# Fitting a minibinder to a bacterial isochorismatase

The surface this binder covered on bacterial isochorismatase had two parts: a helical face, where nonpolar side chains lay among charged ones, and a neighboring loop. The binder, a 68-residue miniprotein, laid its strands across both.

Target sequence: MSTPANFNGQRPVINPDDAVMLLIDHQSGLFQTVGDMPMTELRARAAVLAKMATLAKMPVITTASVPQGPNGPLIPEIHQNAPHAKYVARKGEINAWDNPEFVEAVKATGKKAIN

Starting binder: MEMTTERRGQYLLDRIIIRDSKGRIIVFLIVYDTRKLPIIGAIKRIVESDSLIDALADSYFNEVIANN

The two are predicted to dock like this:
């Protein structure tokens, strides 16, 4: 769950040394359906998150929804900026959390927080 | 986690600020050139107070664009 943990008062607290970065379904075909943000900005934000995870030495897990179809593959900026990222291919599950390989990859990081 | 983007001419300066349970303020500064969309600089720093973040960001930004 990608929420601030132990939020107390006005400052959310996250331990980046104990977090994993999940970049789920960052695909150009899906980005085209986002009406309130340009494609170039969506790609830049994803690249920034991947780079931040690299700077933090944070594990990164990526996955994609039906990448052979109109959604297209995961955008290349993610692995370019996080070369250590682990890609998990799903078996058609719409919700990534229904894929047991994705769940196991997240658990294997040993991290308690999801970023 | 707090994320902001500031446009400075043809460049963008992204700040990502994380406050951990040990009271550390961890600042990520990421600069990219809007003409190319590659990241041209990225750095992680730990600061002792919020008041240091703006000076750090300005110093790093100026260093990165001077070398670009």
């Amino acid at each position: 769950m990608s929420t601030p943990a132990n939020f107390n008062g006005q400052r959310p607290v996250i331990n980046p040394d104990d977090a994993v970065m999940l970049l789920i379904d960052h695909q150009s075909g899906l980005f085209q359906t986002v009406g309130d943000m340009p494609m170039t900005e969506l790609r830049a934000r994803a690249a920034v998150l991947a780079k931040m995870a690299t700077l933090a030495k944070m594990p990164v897990i990526t996955t994609a929804s039906v990448p052979q179809g109109p959604n297209g593959p995961l955008i290349p900026e993610i692995h370019q900026n996080a070369p250590h990222a682990k890609y998990v291919a799903r078996k058609g599950e719409i919700n990534a959390w229904d894929n047991p390989e994705f769940v196991e990859a997240v658990k294997a990081t040993g991290k308690k927080a999801i970023n | 986690m707090e994320m902001t983007t500031e446009r400075r001419g043809q460049y963008l300066l992204d700040r990502i600020i994380i406050r951990d349970s040990k009271g550390r303020i961890i600042v990520f500064l990421i600069v990219y050139d809007t003409r190319k969309l590659p990241i041209i600089g990225a750095i992680k720093r730990i600061v002792e107070s919020d008041s240091l973040i703006d000076a750090l960001a300005d110093s790093y930004f100026n260093e990165v664009i001077a070398n670009n």

Each variant made swaps in the current lead, meaning the best design up to that point. All structures and binding changes were computed, and none was checked by experiment.

1. F28M+A42L changed binder Phe28, which rested on target Met52, Leu55 and Ala56, and binder Ala42, which met target Lys51. When introduced into this binder, the pair was predicted to impair binding severely. No reliable bound structure emerged. Losing the ring or crowding position 42 could have been responsible.

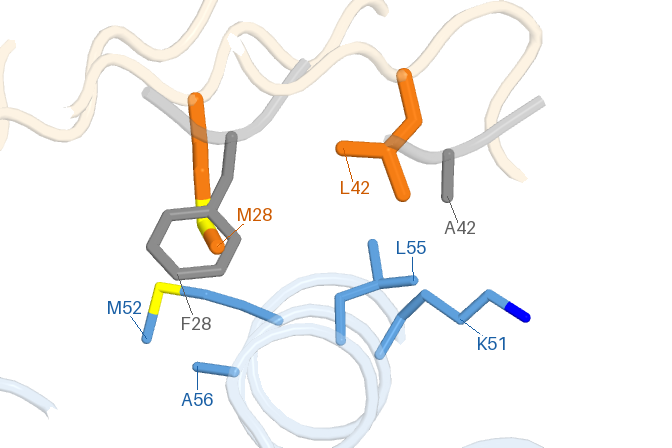
F28M+A42L near target Lys51, Met52, Leu55 and Ala56, with old side chains gray, new ones orange and target residues blue. Throughout, dashed lines are the polar contacts of just the one model drawn; the text follows the consensus of the predictions, so the two can differ.

2. R19L+D50E replaced binder Arg19, which lay against the like-charged target Arg11, and binder Asp50, which had no steady contact. So here was the deal with this variant: predicted binding stayed about the same, and it was not kept. Leu19 met target Arg11 and Val13, while Glu50 formed a salt bridge to that arginine. Better charge matching apparently was not enough.

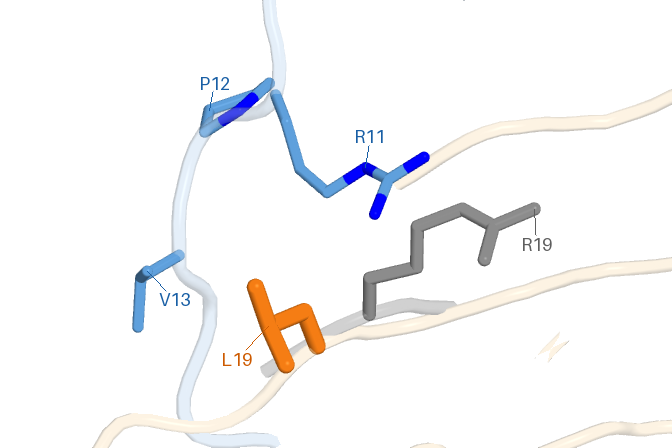
R19L beside target Arg11, Pro12 and Val13.

3. A42K+I43A altered binder Ala42, against target Lys51, and binder Ile43, which grazed target Leu55. The predicted outcome for engagement of the target was a large loss. The binder could not be placed with confidence. A lysine facing another lysine may have been repelled, though trimming Ile43 could also have mattered.

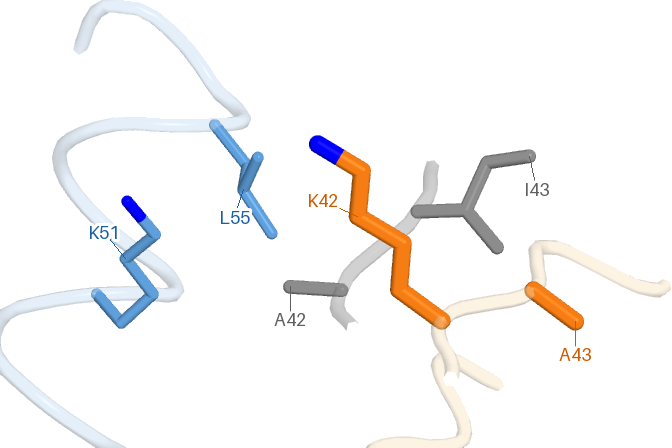
A42K+I43A with target Lys51 and Leu55.

4. D20I+F28V replaced binder Asp20, which skimmed the target loop from Val13 to Pro16, and binder Phe28, seated on target Met52, Leu55 and Ala56. With these swaps applied, binding was expected to weaken sharply. No dependable complex resulted. Valine was probably too short to fill in for the ring, although its effect was not isolated.

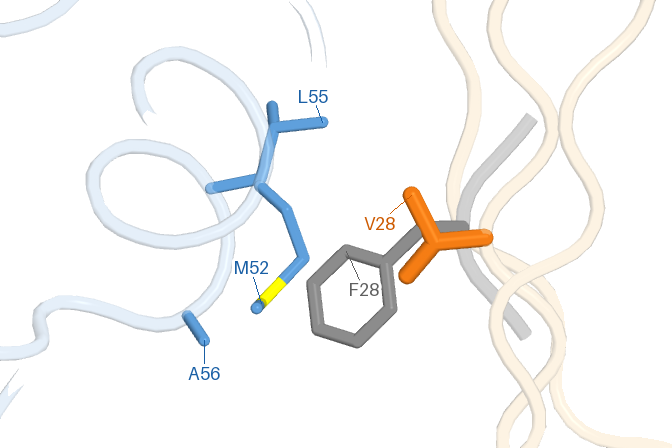
F28V facing target Met52, Leu55 and Ala56.

5. D14F+I30F put rings in place of binder Asp14, which touched target Val48, and binder Ile30, which touched target Val48 and Met52. Once introduced, the swaps improved predicted binding, and this variant became the current lead. Phe14 covered target Ala44, Arg45 and Val48, while Phe30 spanned target Val48, Lys51, Met52 and Leu55. Binder Met3 also picked up target Arg45 and Val48. Together, the rings likely buried more of the nonpolar helical face.

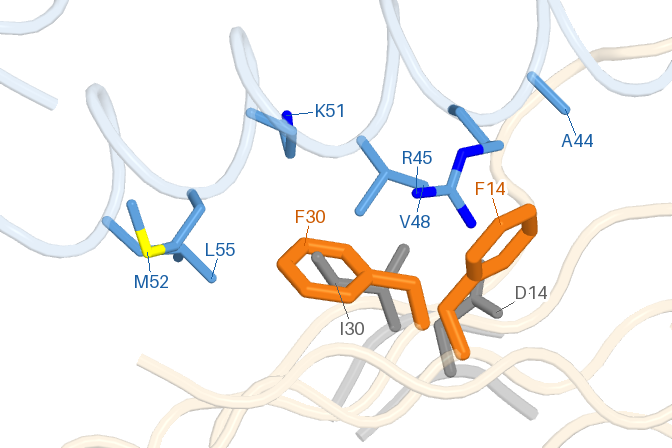
D14F+I30F along target Ala44, Arg45, Val48, Lys51, Met52 and Leu55.

6. I18L+K44Q changed binder Ile18, nestled against target Ile14 and Pro16, and binder Lys44, now just brushing target Leu55. Here was the deal: the variant was predicted to bind better, and both swaps were carried forward. Leu18 kept the same partners, Gln44 grazed target Leu55 and Ala56, and binder Asp20 settled against target Asn15. A subtly better fit along the loop was one possible reason.

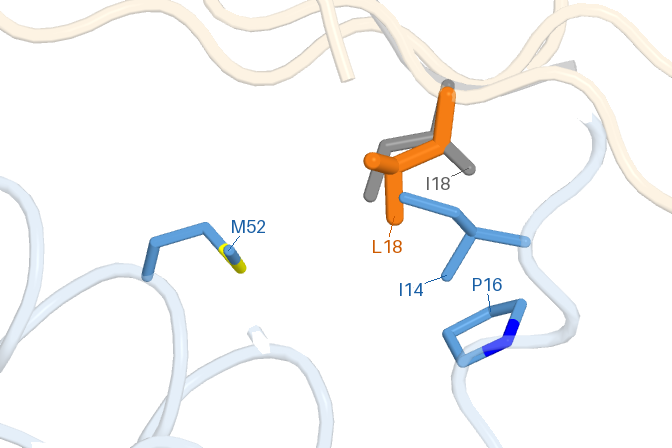
I18L among target Ile14, Pro16 and Met52.

7. D20N+Q44M replaced binder Asp20, against target Asn15, and binder Gln44, lightly touching target Leu55 and Ala56. The computed outcome for engagement was a loss. Met44 sat more firmly on target Leu55, but Asn20 only skimmed target Asn15 and Pro16. The looser loop contact may have outweighed the gain on the helix.

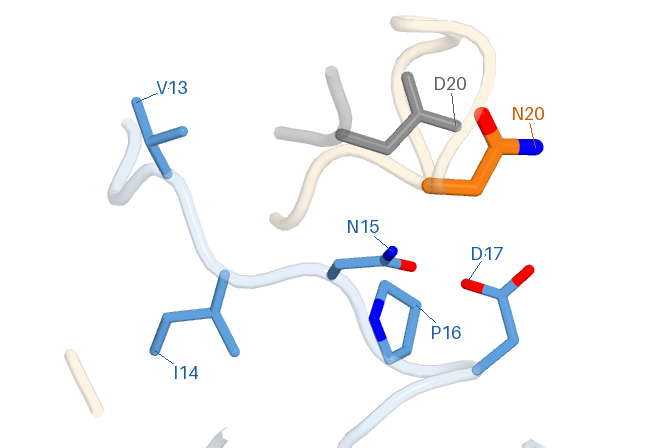
D20N by the target loop from Val13 to Asp17.

8. I16L+Y32W altered binder Ile16, on target Met52, and binder Tyr32, on target Ala44. When the pair was applied, the hold on the target was expected to weaken. Leu16 added target Val48 and Trp32 added target Thr40, while binder Met3 lost target Val48. The new shapes perhaps disturbed their neighbors, but the contacts offered no clear explanation.

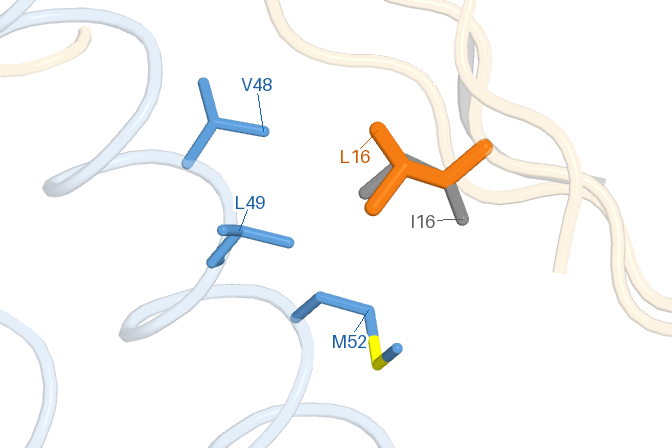
I16L next to target Val48, Leu49 and Met52.

9. M1I+R7Y changed binder Met1, in loose contact with target residues including Met52 and Asn115, and binder Arg7, which had no steady partner. In this binder, the swaps greatly impaired modelled binding. Ile1 rested on target Asn115 and Tyr7 hydrogen-bonded to target Glu41, while binder Arg19 lost its packing against target Arg11. These shifts did not account for so large a drop.

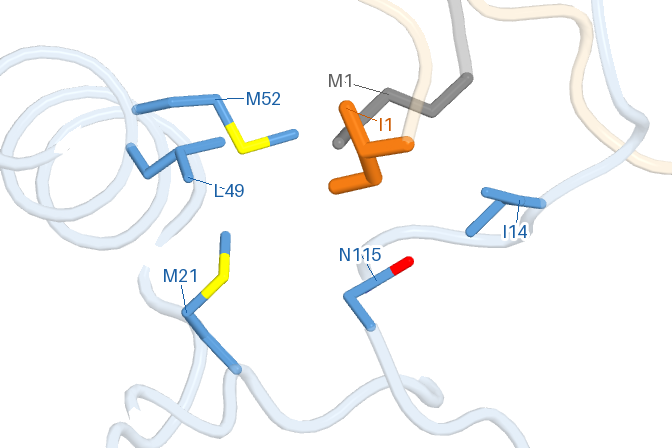
M1I with target Ile14, Met21, Leu49, Met52 and Asn115.

10. F30W+L37Y enlarged binder Phe30, lying across target Val48, Lys51, Met52 and Leu55, and binder Leu37, by then without a steady contact. The deal with this variant was much worse predicted binding. It had no convincing bound arrangement. Tryptophan may have been too bulky for a site that accepted phenylalanine, though Tyr37 could have contributed.

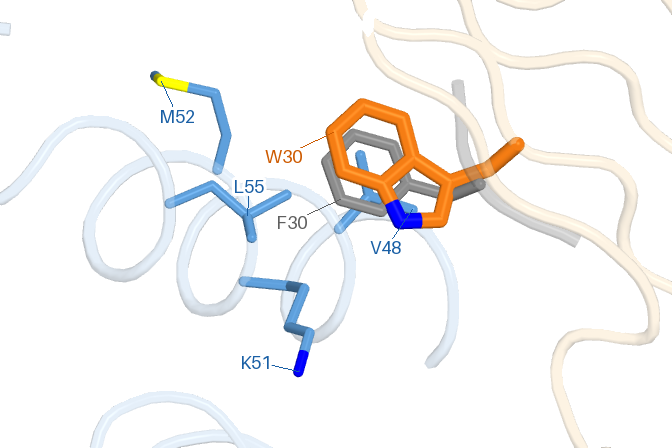
F30W over target Val48, Lys51, Met52 and Leu55.

11. F14D+I43K put charges in place of binder Phe14, covering target Ala44, Arg45 and Val48, and binder Ile43, at the edge of target Leu55. For target engagement, the predicted result was a steep loss. Asp14 scarcely reached target Val48, Lys43 stayed peripheral, and binder Met3 let go of target Arg45 and Val48. This suggested that the ring supported a small nonpolar cluster, although Lys43 may have carried its own cost.

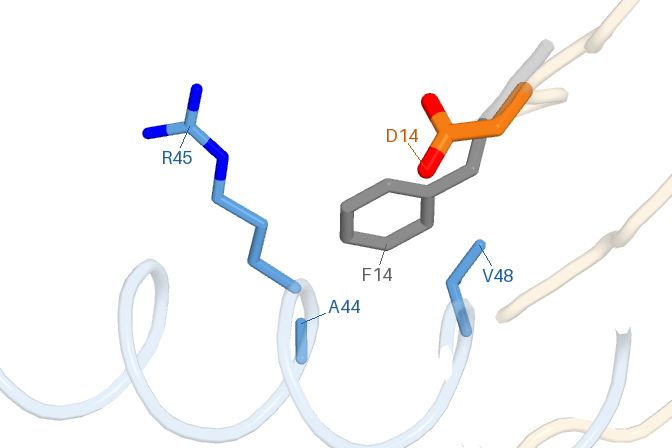
F14D opposite target Ala44, Arg45 and Val48.

12. M3D+A42D replaced binder Met3, against target Arg45 and Val48, and binder Ala42, against target Lys51. With both applied, binding was expected to weaken greatly. No trustworthy placement was found. Despite the positive charges nearby, burying short acidic side chains probably cost more than any attraction repaid.

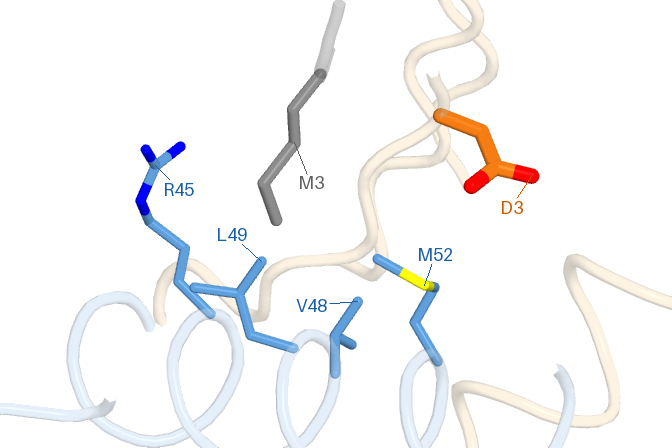
M3D, laid onto the earlier design's pose, near target Arg45, Val48, Leu49 and Met52.

13. M3Q+L18S exchanged binder Met3, on target Arg45 and Val48, and binder Leu18, on target Ile14 and Pro16, for polar residues. Introducing them was predicted to impair binding badly. Gln3 merely brushed target Arg11 and Leu49. Ser18 hydrogen-bonded to the backbone of target Ile14, but binder Arg19 lost its own backbone bond there. The new bond likely could not make up for the lost bond and nonpolar packing.

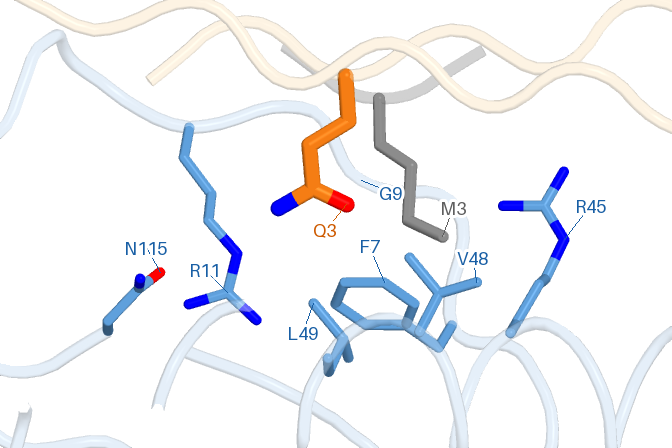
M3Q with target residues including Arg11, Arg45, Val48 and Leu49.

14. R19Y+P38E replaced binder Arg19, which lay against target Arg11 and bonded to the backbone of target Ile14, and binder Pro38, which had no steady contact. So here was the deal: this variant was predicted to bind better, and it became the current lead. Tyr19 kept both contacts without the like charge, Glu38 found no steady partner, and binder Thr34 gained target Thr40. Since the Leu19 variant also removed the charge without benefit, the gain may have come from a ring against arginine, or from ridding a strand of proline.

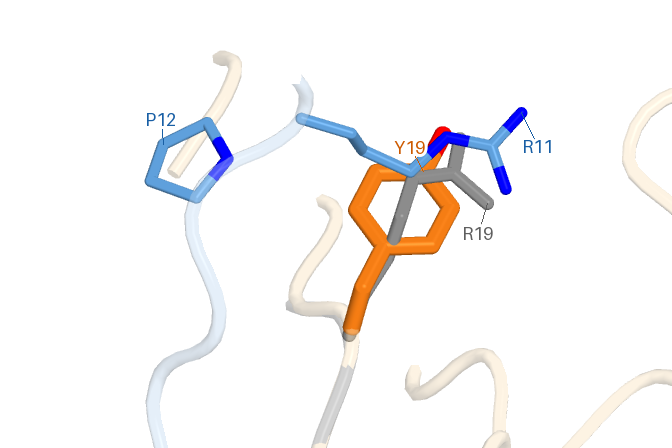
R19Y alongside target Arg11 and Pro12.

15. F14Y+I43V altered binder Phe14, on target Ala44, Arg45 and Val48, and binder Ile43, grazing target Leu55. The modelled outcome for engagement was essentially no change, so the current lead stayed. Both new residues kept the old contacts. Binder Arg7 gained a salt bridge to target Glu41, while binder Met3 lost target Leu49. Retaining a ring at 14 and a branched nonpolar residue at 43 seemed sufficient.

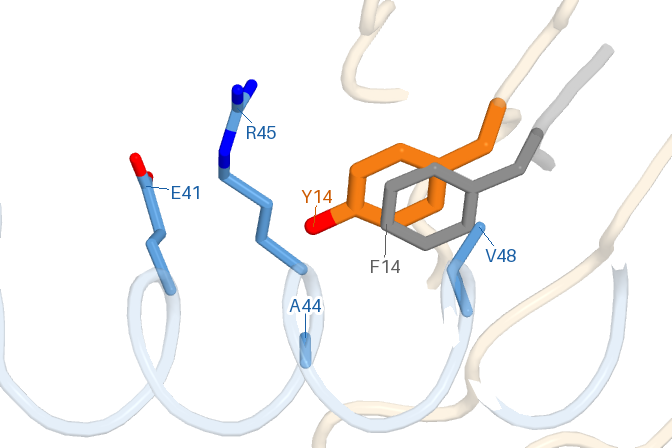
F14Y near target Glu41, Ala44, Arg45 and Val48.

16. Y19M+I43S changed binder Tyr19, against target Arg11, and binder Ile43, still skimming target Leu55. When these were applied, binding was expected to weaken. Met19 kept the backbone bond to target Ile14 but left target Arg11, and binder Asp20 and Ser21 lost their hold on target Asn15. Binder Glu2 and Ile17 picked up the arginine, apparently without compensating. Serine at 43 may also have made its strand less stable.

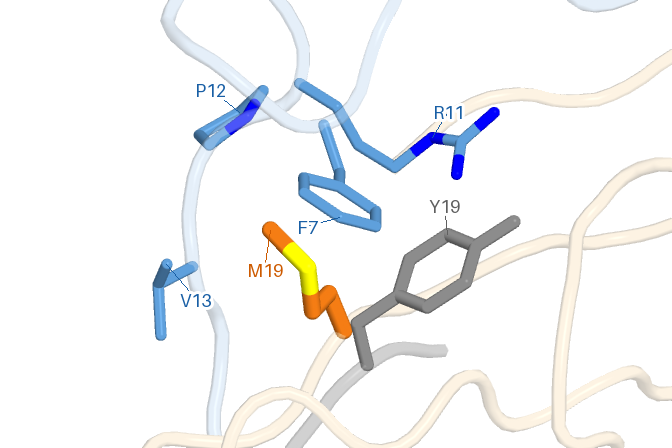
Y19M beside target Phe7, Arg11, Pro12 and Val13.

The best design overall was variant 14, carrying D14F+I18L+R19Y+I30F+P38E+K44Q. It was predicted to bind far better than the starting binder, with a confidently modelled interface.

Final binder: MEMTTERRGQYLLFRIILYDSKGRIIVFLFVYDTRKLEIIGAIQRIVESDSLIDALADSYFNEVIANN

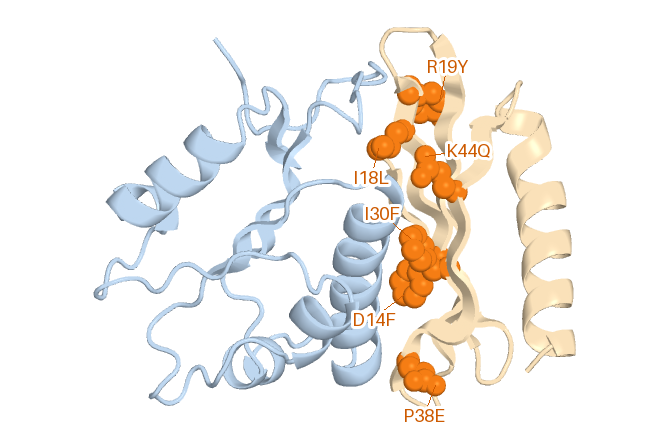
The final complex, with the target pale blue, the binder pale orange and side chains that differ from the start as orange spheres.

On the target's helical face, the predictions favored broad nonpolar cover from Ala44 to Ala56. That meant phenylalanine at binder positions 28 and 30 and phenylalanine or tyrosine at 14, supported by binder Met3, Ile16, Tyr32 and Ile39, with a small alanine at 42 against target Lys51. Along the loop, they favored binder Leu18 on target Ile14 and Pro16, and binder Tyr19 against target Arg11 with its backbone bonded to target Ile14. Binder Asp20 and Ser21 supplied small polar partners for target Asn15.

The predictions went against designs with polar residues at binder positions 3 or 18, no ring at 28, tryptophan at 30 or 32, or larger residues at 42. At 43, only designs with isoleucine or valine held up. Because the swaps came in pairs, these preferences were inferred rather than isolated. Overall, the predictions favored snug packing on the helix and an intact grip on the loop over simply adding salt bridges or hydrogen bonds.